The binder, a nanobody, covers a mostly helical surface on an HTH hxlR-type domain-containing protein from Paenibacillaceae, where hydrophobic side chains lie among polar and charged ones.

Target sequence: MVYNVGKKRGDPMPVQLNECPVEVVISSLSGRWKIPIYRYLYNNNQPVRYSALLRHLPSISKKVLTEQLRELERDGIVERKSYPEPRPKVEYTLTSTGRSMIGFLDKISEWGMKHMLSQKEAQKS

Starting binder: QVQLVESGGGLVQAGGSLRLSCAASGSFFFEIVMGWYRQAPGKQRELVAAIAILDKTKYGDFVKGRFTISRGNAKNTVYLQMNSLSVEDTAVYYCAALVLLRSGAIRFYWGQGTQVTVSS

Folding the sequences together gives this model.
């Protein structure tokens, strides 16, 4: 998704999307289940059956899982692989775009680890 | 609001094993890092283990391969498998999490702690 938030005043306006790139990225992984789904797919490194996702996320309903996967697919993070006869089956994997998100997720993780480590002697409840 | 609930602490003989668990609940986008700290009487609270979004881990130097942090299949749960325990591991173990809230705020949360006692 292309982003342009009033930055180039006076310039021609070829494609106007009033979205902050950071907000777009965070939103694409927002929600209770998107990070867990992403994590599972990333760690498996192979296409994963719908039933395996459902089993891995035991509190999720089938309706919610389907909705979360559809959104991830729409956002280009996950691709759906459908296998025809003899029995239809559906598998999911990260797209190249989805897999490339590891770079910034690693940076967020590094920042978080440093923040965790700085929480010495904290006696908060 | 986010709540962390630990379980699995107790009394164990030296050389034994324990498995601690922590479940996070509440309204939030995701946990950036979850982990375990410990505090022995008269000592500062110290990091035992932490696990980040994509399961990158870090351990305190004193762990020396004896403990393993892992993520459970259940929602927002982490485990600490503690093997080859010694009396020096006696402490209160606290679950901790750095969480991105739906408001956009990043907050650090502590659990209430669970006592681990290692007898010789």
């Amino acid at each position: 998704m292309v982003y342009n938030v009033g930055k180039k005043r006076g310039d021609p306006m070829p494609v106007q999307l009033n979205e902050c790139p950071v907000e777009v990225v965070i939103s694409s992984l927002s929600g209770r289940w998107k990070i867990p789904i992403y994590r599972y797919l990333y760690n498996n490194n192979q296409p994963v059956r719908y039933s395996a996702l459902l089993r891995h996320l035991p509190s999720i309903s089938k309706k919610v899982l389907t909705e979360q996967l559809r959104e991830l697919e729409r956002d280009g993070i996950v691709e759906r692989k459908s296998y025809p006869e003899p029995r239809p089956k559906v598998e999911y994997t990260l797209t190249s775009t989805g897999r490339s998100m590891i770079g910034f997720l690693d940076k967020i993780s590094e920042w978080g680890m440093k923040h965790m480590l700085s929480q010495k002697e904290a006696q908060k409840s | 609001q986010v709540q962390l609930v630990e379980s699995g602490g107790g009394l164990v003989q030296a050389g034994g094993s324990l498995r601690l668990s922590c479940a996070a609940s509440g309204s939030f986008f995701f946990e950036i890092v979850m982990g375990w700290y410990r505090q022995a009487p008269g000592k500062q609270r110290e990091l035992v283990a932490a696990i980040a979004i994509l399961d990158k881990t870090k351990y305190g130097d004193f762990v020396k391969g004896r403990f393993t942090i892992s993520r459970g299949n259940a929602k927002n749960t982490v485990y600490l498998q503690m093997n080859s325990l010694s009396v020096e591991d006696t402490a209160v173990y606290y679950c901790a999490a750095l969480v991105l809230l739906r408001s956009g705020a990043i907050r650090f949360y502590w659990g209430q702690g669970t006592q681990v006692t290692v007898s010789s």

Every structure and every effect on binding described here is predicted by computation, not measured. Residues are numbered sequentially along each chain, not by an antibody scheme. Each design mutates the running best, initially the starting binder.

What happens with Ile53 to Asp, in the binder's CDR2 loop?

Result: The design scores below the start. Ile53 rests against target Ile35 while its backbone hydrogen-bonds to target Arg39. With aspartate, the binder cannot be placed reliably, so it is only an inference that charge suits this hydrophobic spot poorly.

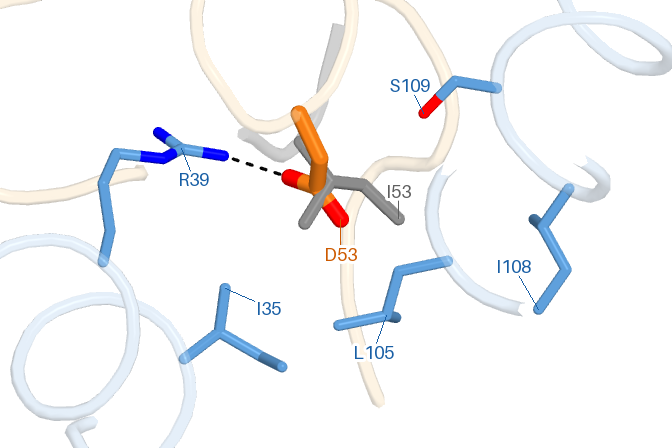
Ile53 to Asp, with the old side chain gray, the new one orange and target residues, including Ile35 and Arg39, blue. Here and below, any dashes link polar atoms that lie close in one sampled model; a bond that most other predictions lack is treated as absent in the text.

How does Phe29 to His, in CDR1, fare?

Result: It scores above the start and becomes the running best. Phenylalanine simply leans on target Ser30. Histidine, a polar ring, also hydrogen-bonds to that serine, reaches target Ile26 and pairs backbones with target Gly31, which probably explains the gain. Binder Arg102 picks up a hydrogen bond to the same serine.

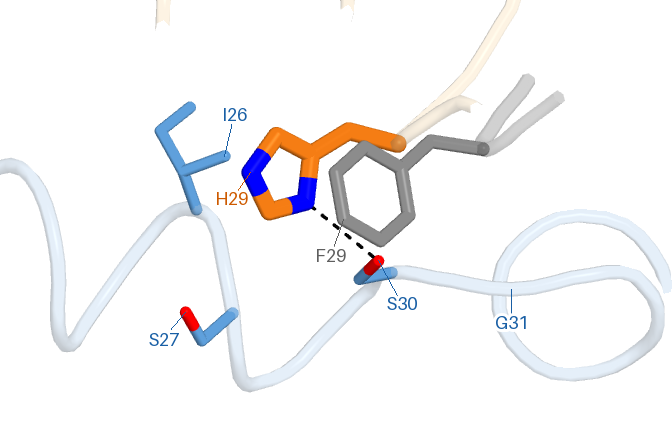
Phe29 to His, near target Ile26, Ser30 and Gly31.

What follows from Val33 to Thr in CDR1, with Leu98 to Tyr and Phe108 to Glu in CDR3?

Result: The combination scores below the running best. Thr33 keeps valine's contacts and Tyr98 adds hydrogen bonds to target His115 and Gln119, but Glu108 gives up phenylalanine's packing on target Met116. Lost hydrophobic contact may outweigh the new bonds.

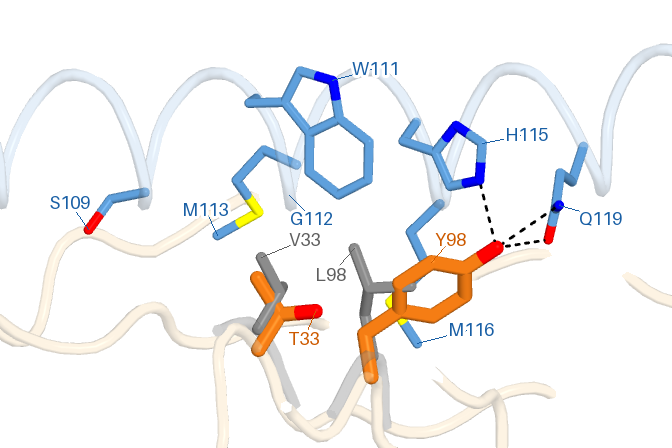
Leu98 to Tyr and Val33 to Thr, beside target Gly112, His115 and Gln119.

What about Ile32 to Val in CDR1, with Ala52 to Asp and Ile53 to Phe in CDR2?

Result: This design scores above the running best, and all three mutations carry forward. Asp52 hydrogen-bonds to target Ser109, which alanine only touched. The larger Phe53 keeps isoleucine's contacts and extends to target Ile108, from which Val32 retreats. Both CDR2 changes look helpful, but no mutation can be credited alone.

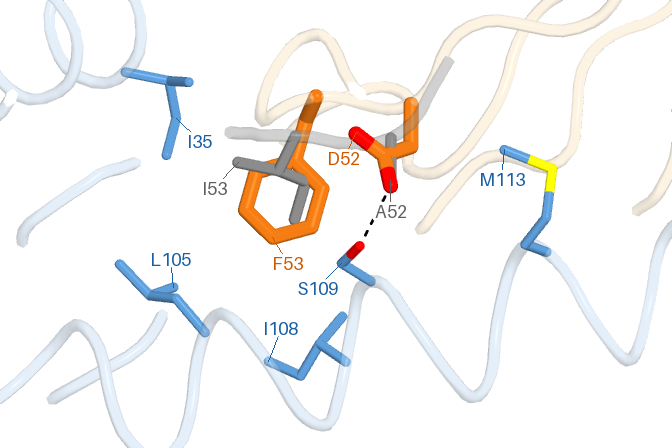
Ile53 to Phe and Ala52 to Asp, with target Ile35, Ile108 and Ser109.

How do His29 to Leu and, in CDR2, Lys58 to Glu compare?

Result: Together they score below the running best. Leucine lacks histidine's hydrogen bonds and only grazes the target, whereas Glu58 lies against target Met113 and Leu117 as lysine did. Position 29 is the likelier cause, although the charge reversal could contribute.

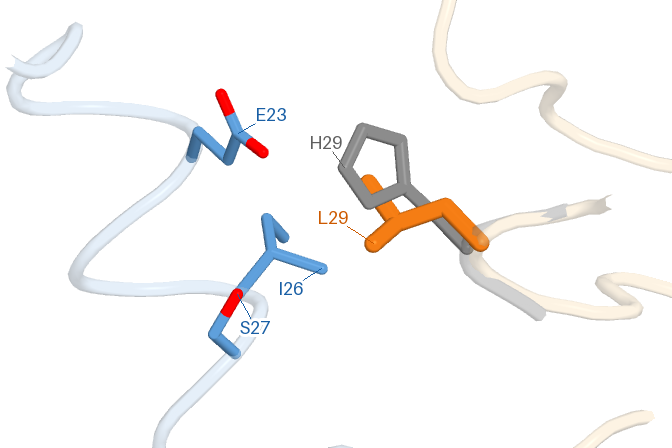
His29 to Leu near target Ile26 and Ser27, with the old binder overlaid on the new pose.

What is the effect of Val33 to Phe, Asp55 to Leu and Arg102 to Thr, one in each CDR?

Result: The design scores below the running best. Phe33 loses valine's contact with target Met113, Leu55 cannot keep the salt bridge to target Arg39, and Thr102 drops the hydrogen bond to target Ser30. Any of these losses could matter.

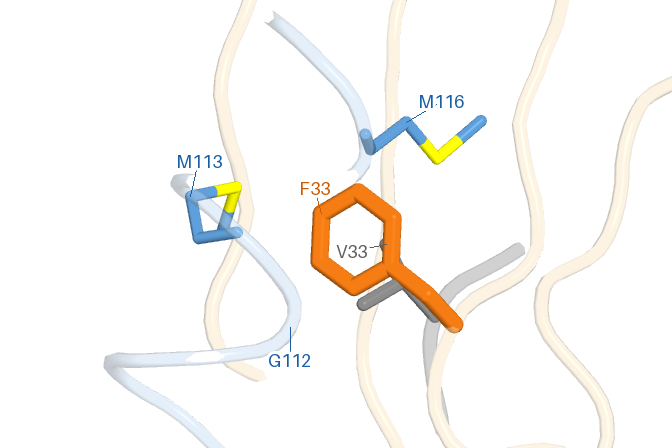
Val33 to Phe, facing target Gly112, Met113 and Met116.

Where do Ala50 to Ser, in CDR2, and Leu98 to His leave the binder?

Result: It scores far below the running best. Ser50 loosens alanine's contact with target Met113, and His98 keeps target His115 but loses Gly112. Both put polar groups against a largely nonpolar helix face, a plausible cost.

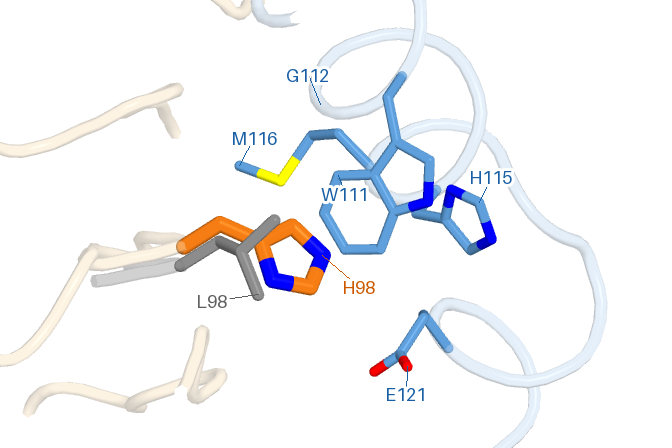
Leu98 to His, beside target Trp111, Gly112 and His115.

What comes of Lys58 to His with Phe108 to Tyr?

Result: The pair scores about level with the running best and is not kept. His58 preserves lysine's contacts. Tyr108 retains the ring's packing and adds hydrogen bonds to the backbone of target His115 and Met116, which may merely replace bonds to water.

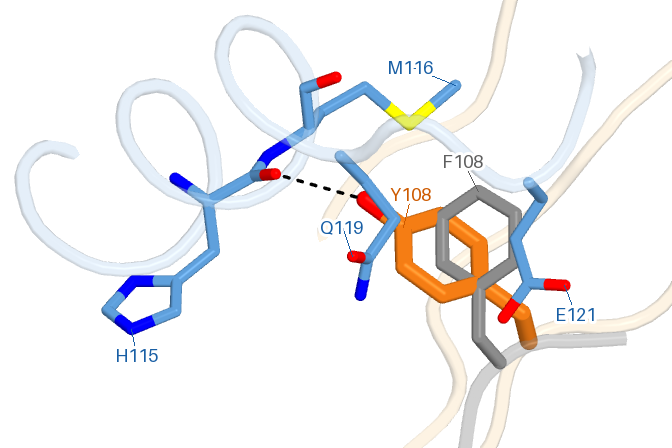
Phe108 to Tyr, near target His115, Met116 and Gln119.

How does the binder respond to Leu54 to Phe and Asp55 to Glu in CDR2, plus Leu98 to Gln?

Result: It scores far below the running best. Phe54 loses leucine's contact with target Ser109, and Gln98 loses target His115. Glu55 keeps the negative charge but not the salt bridge to target Arg39, suggesting that length matters there. The three effects cannot be separated.

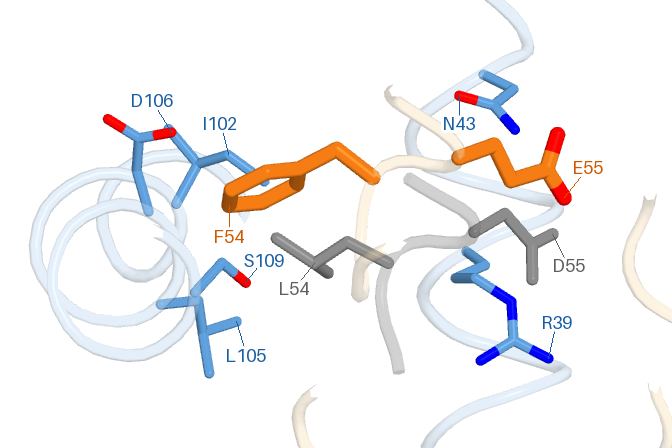
Leu54 to Phe and Asp55 to Glu, among target Arg39, Ile102 and Leu105.

What does Asp52 to Gly do?

Result: This single mutation scores far below the running best. The hydrogen bond to target Ser109 disappears, and binder Phe53 and Leu54 lose some packing on the same helix. Aspartate probably both anchors and shapes CDR2, which flexible glycine would do poorly.

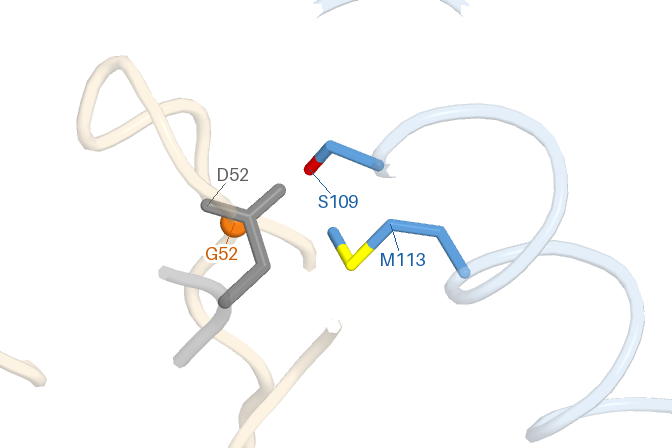
Asp52 to Gly, opposite target Ser109 and Met113.

How does Leu54 to Tyr turn out?

Result: The design scores far below the running best. Leucine nestles among target Ile102, Leu105, Asp106 and Ser109. Tyrosine keeps only the first and meets target Tyr42 instead, suggesting that its ring is too bulky for the niche.

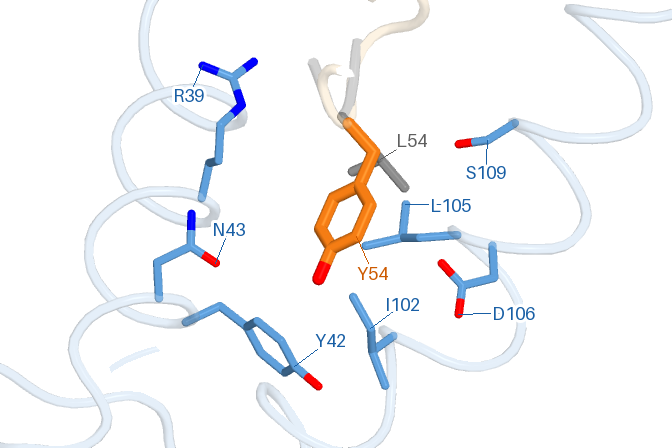
Leu54 to Tyr, with target Tyr42, Ile102 and Leu105.

What happens when His29 to Ser joins Ala50 to Leu and Lys56 to Asn, both in CDR2?

Result: The three together score below the running best. Ser29 only brushes target Ser30 and Gly31, losing histidine's hydrogen bonds. Asn56 trades a salt bridge with target Asp106 for a hydrogen bond to target Ser109. Leu50 reaches beyond target Met113 to Met116 and Leu117, but the added packing apparently does not compensate.

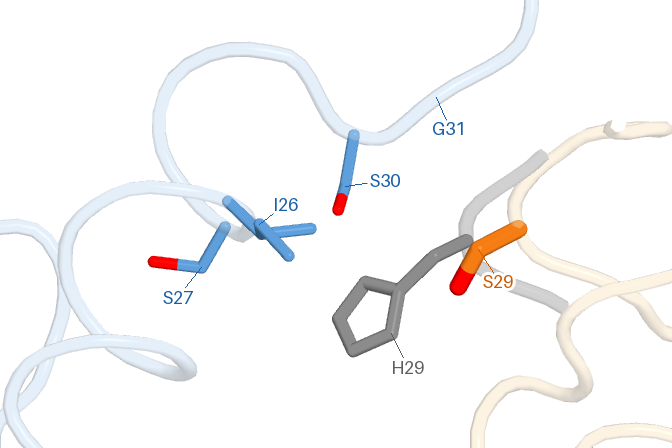
His29 to Ser, near target Ile26, Ser30 and Gly31.

What about Arg102 to Phe, in CDR3?

Result: It scores far below the running best. Phenylalanine's side chain cannot replace arginine's hydrogen bond to target Ser30. That may be the cause, but the modelled complex is too uncertain to reveal the new contacts.

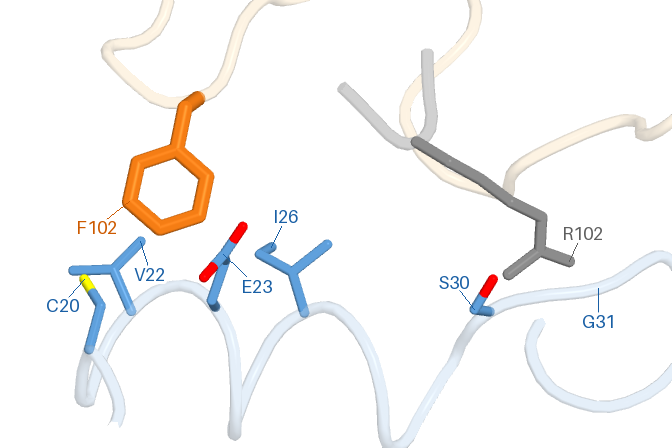
Arg102 to Phe near target Glu23, Ile26 and Ser30, with the variant overlaid on the earlier design's pose.

How does Phe28 to Gln, in CDR1, fare alongside Asp52 to His?

Result: With both mutations, the binder scores far below the running best. Gln28 gives up phenylalanine's faint contact with target Ser30 and Gly31, and neighbouring binder His29 loses its hold on target Ile26 and Ser30. His52 still hydrogen-bonds to target Ser109, so that bond alone is not enough. The cost may lie in a disturbed CDR1, or in losing aspartate's size and charge.

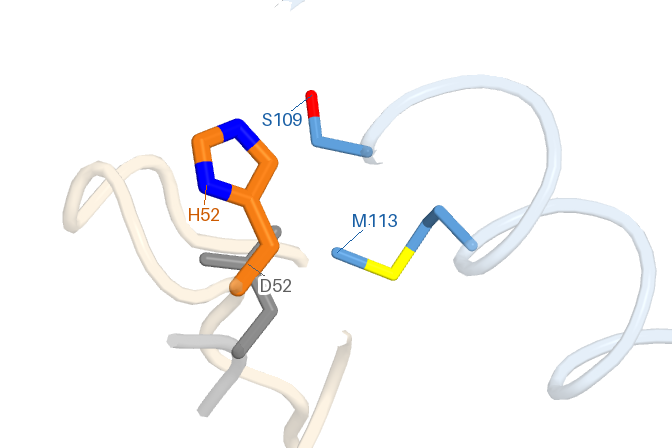
Asp52 to His, opposite target Ser109 and Met113.

What follows from Leu100 to Val and Gly104 to Leu, both in CDR3?

Result: The pair scores above the running best and carries forward. Val100 only skims target Ile26, as leucine did. Where glycine made no lasting contact, Leu104 settles against target Glu23 and Ile26. This added packing is the likelier source of the gain, though neither mutation is tested alone.

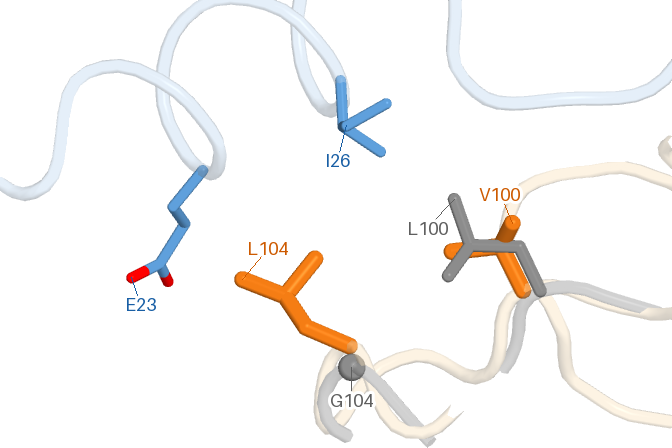
Gly104 to Leu and Leu100 to Val, beside target Glu23 and Ile26.

What is the effect of Leu54 to Arg?

Result: This design scores far below the running best. Arginine forms a salt bridge with target Asp106 but loses leucine's contacts with target Leu105 and Ser109, and binder Asp55 no longer rests against target Arg39. The new charge pair seems a poor exchange for a snug hydrophobic fit.

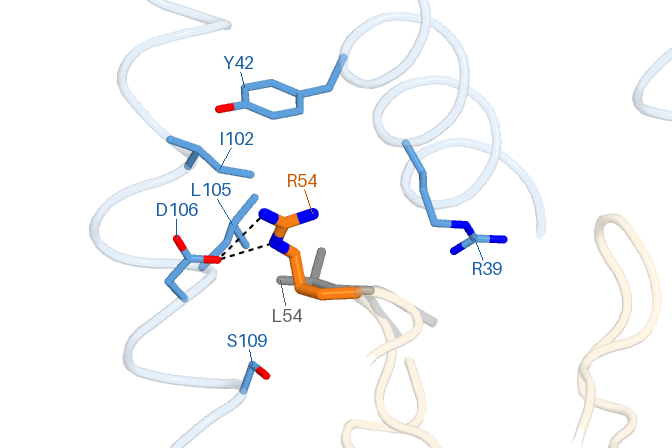
Leu54 to Arg, among target Ile102, Leu105 and Asp106.

The best design overall carries Phe29 to His, Ile32 to Val, Ala52 to Asp, Ile53 to Phe, Leu100 to Val and Gly104 to Leu. It scores far above the start, and its interface is predicted with confidence.

Final binder: QVQLVESGGGLVQAGGSLRLSCAASGSFHFEVVMGWYRQAPGKQRELVAAIDFLDKTKYGDFVKGRFTISRGNAKNTVYLQMNSLSVEDTAVYYCAALVVLRSLAIRFYWGQGTQVTVSS

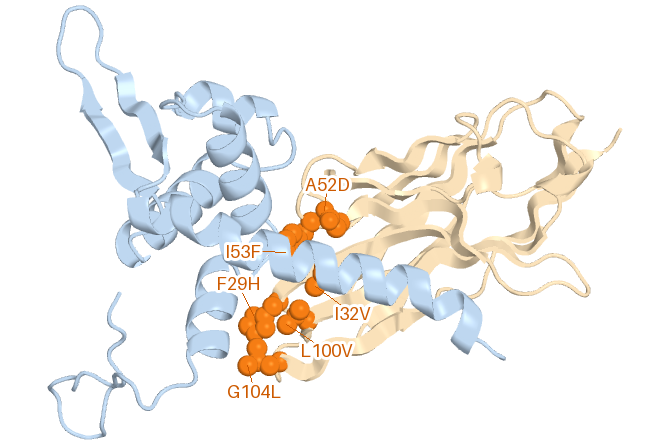
The whole final complex, with the target pale blue, the binder pale orange and the side chains that differ from the start as orange spheres.

Against this target, the predictions favor a closely fitted CDR2. Single mutations support leucine at binder position 54, against target Ile102 and Leu105, and aspartate at position 52, bonded to target Ser109. Combined mutations suggest a large hydrophobic side chain at position 53, with binder Asp55 and Lys56 pairing with target Arg39 and Asp106.

Around target Ser30, the predictions favor the hydrogen bonds of binder His29 and Arg102. Less certainly, they favor small nonpolar side chains at binder positions 33 and 50, leucines at 98 and 104, and an aromatic ring at 108. They argue against rings or arginine at 54, glycine at 52, aspartate at 53, phenylalanine at 102 and, tentatively, polar side chains at 98. In these models, a new hydrogen bond or salt bridge tends not to make up for lost hydrophobic packing.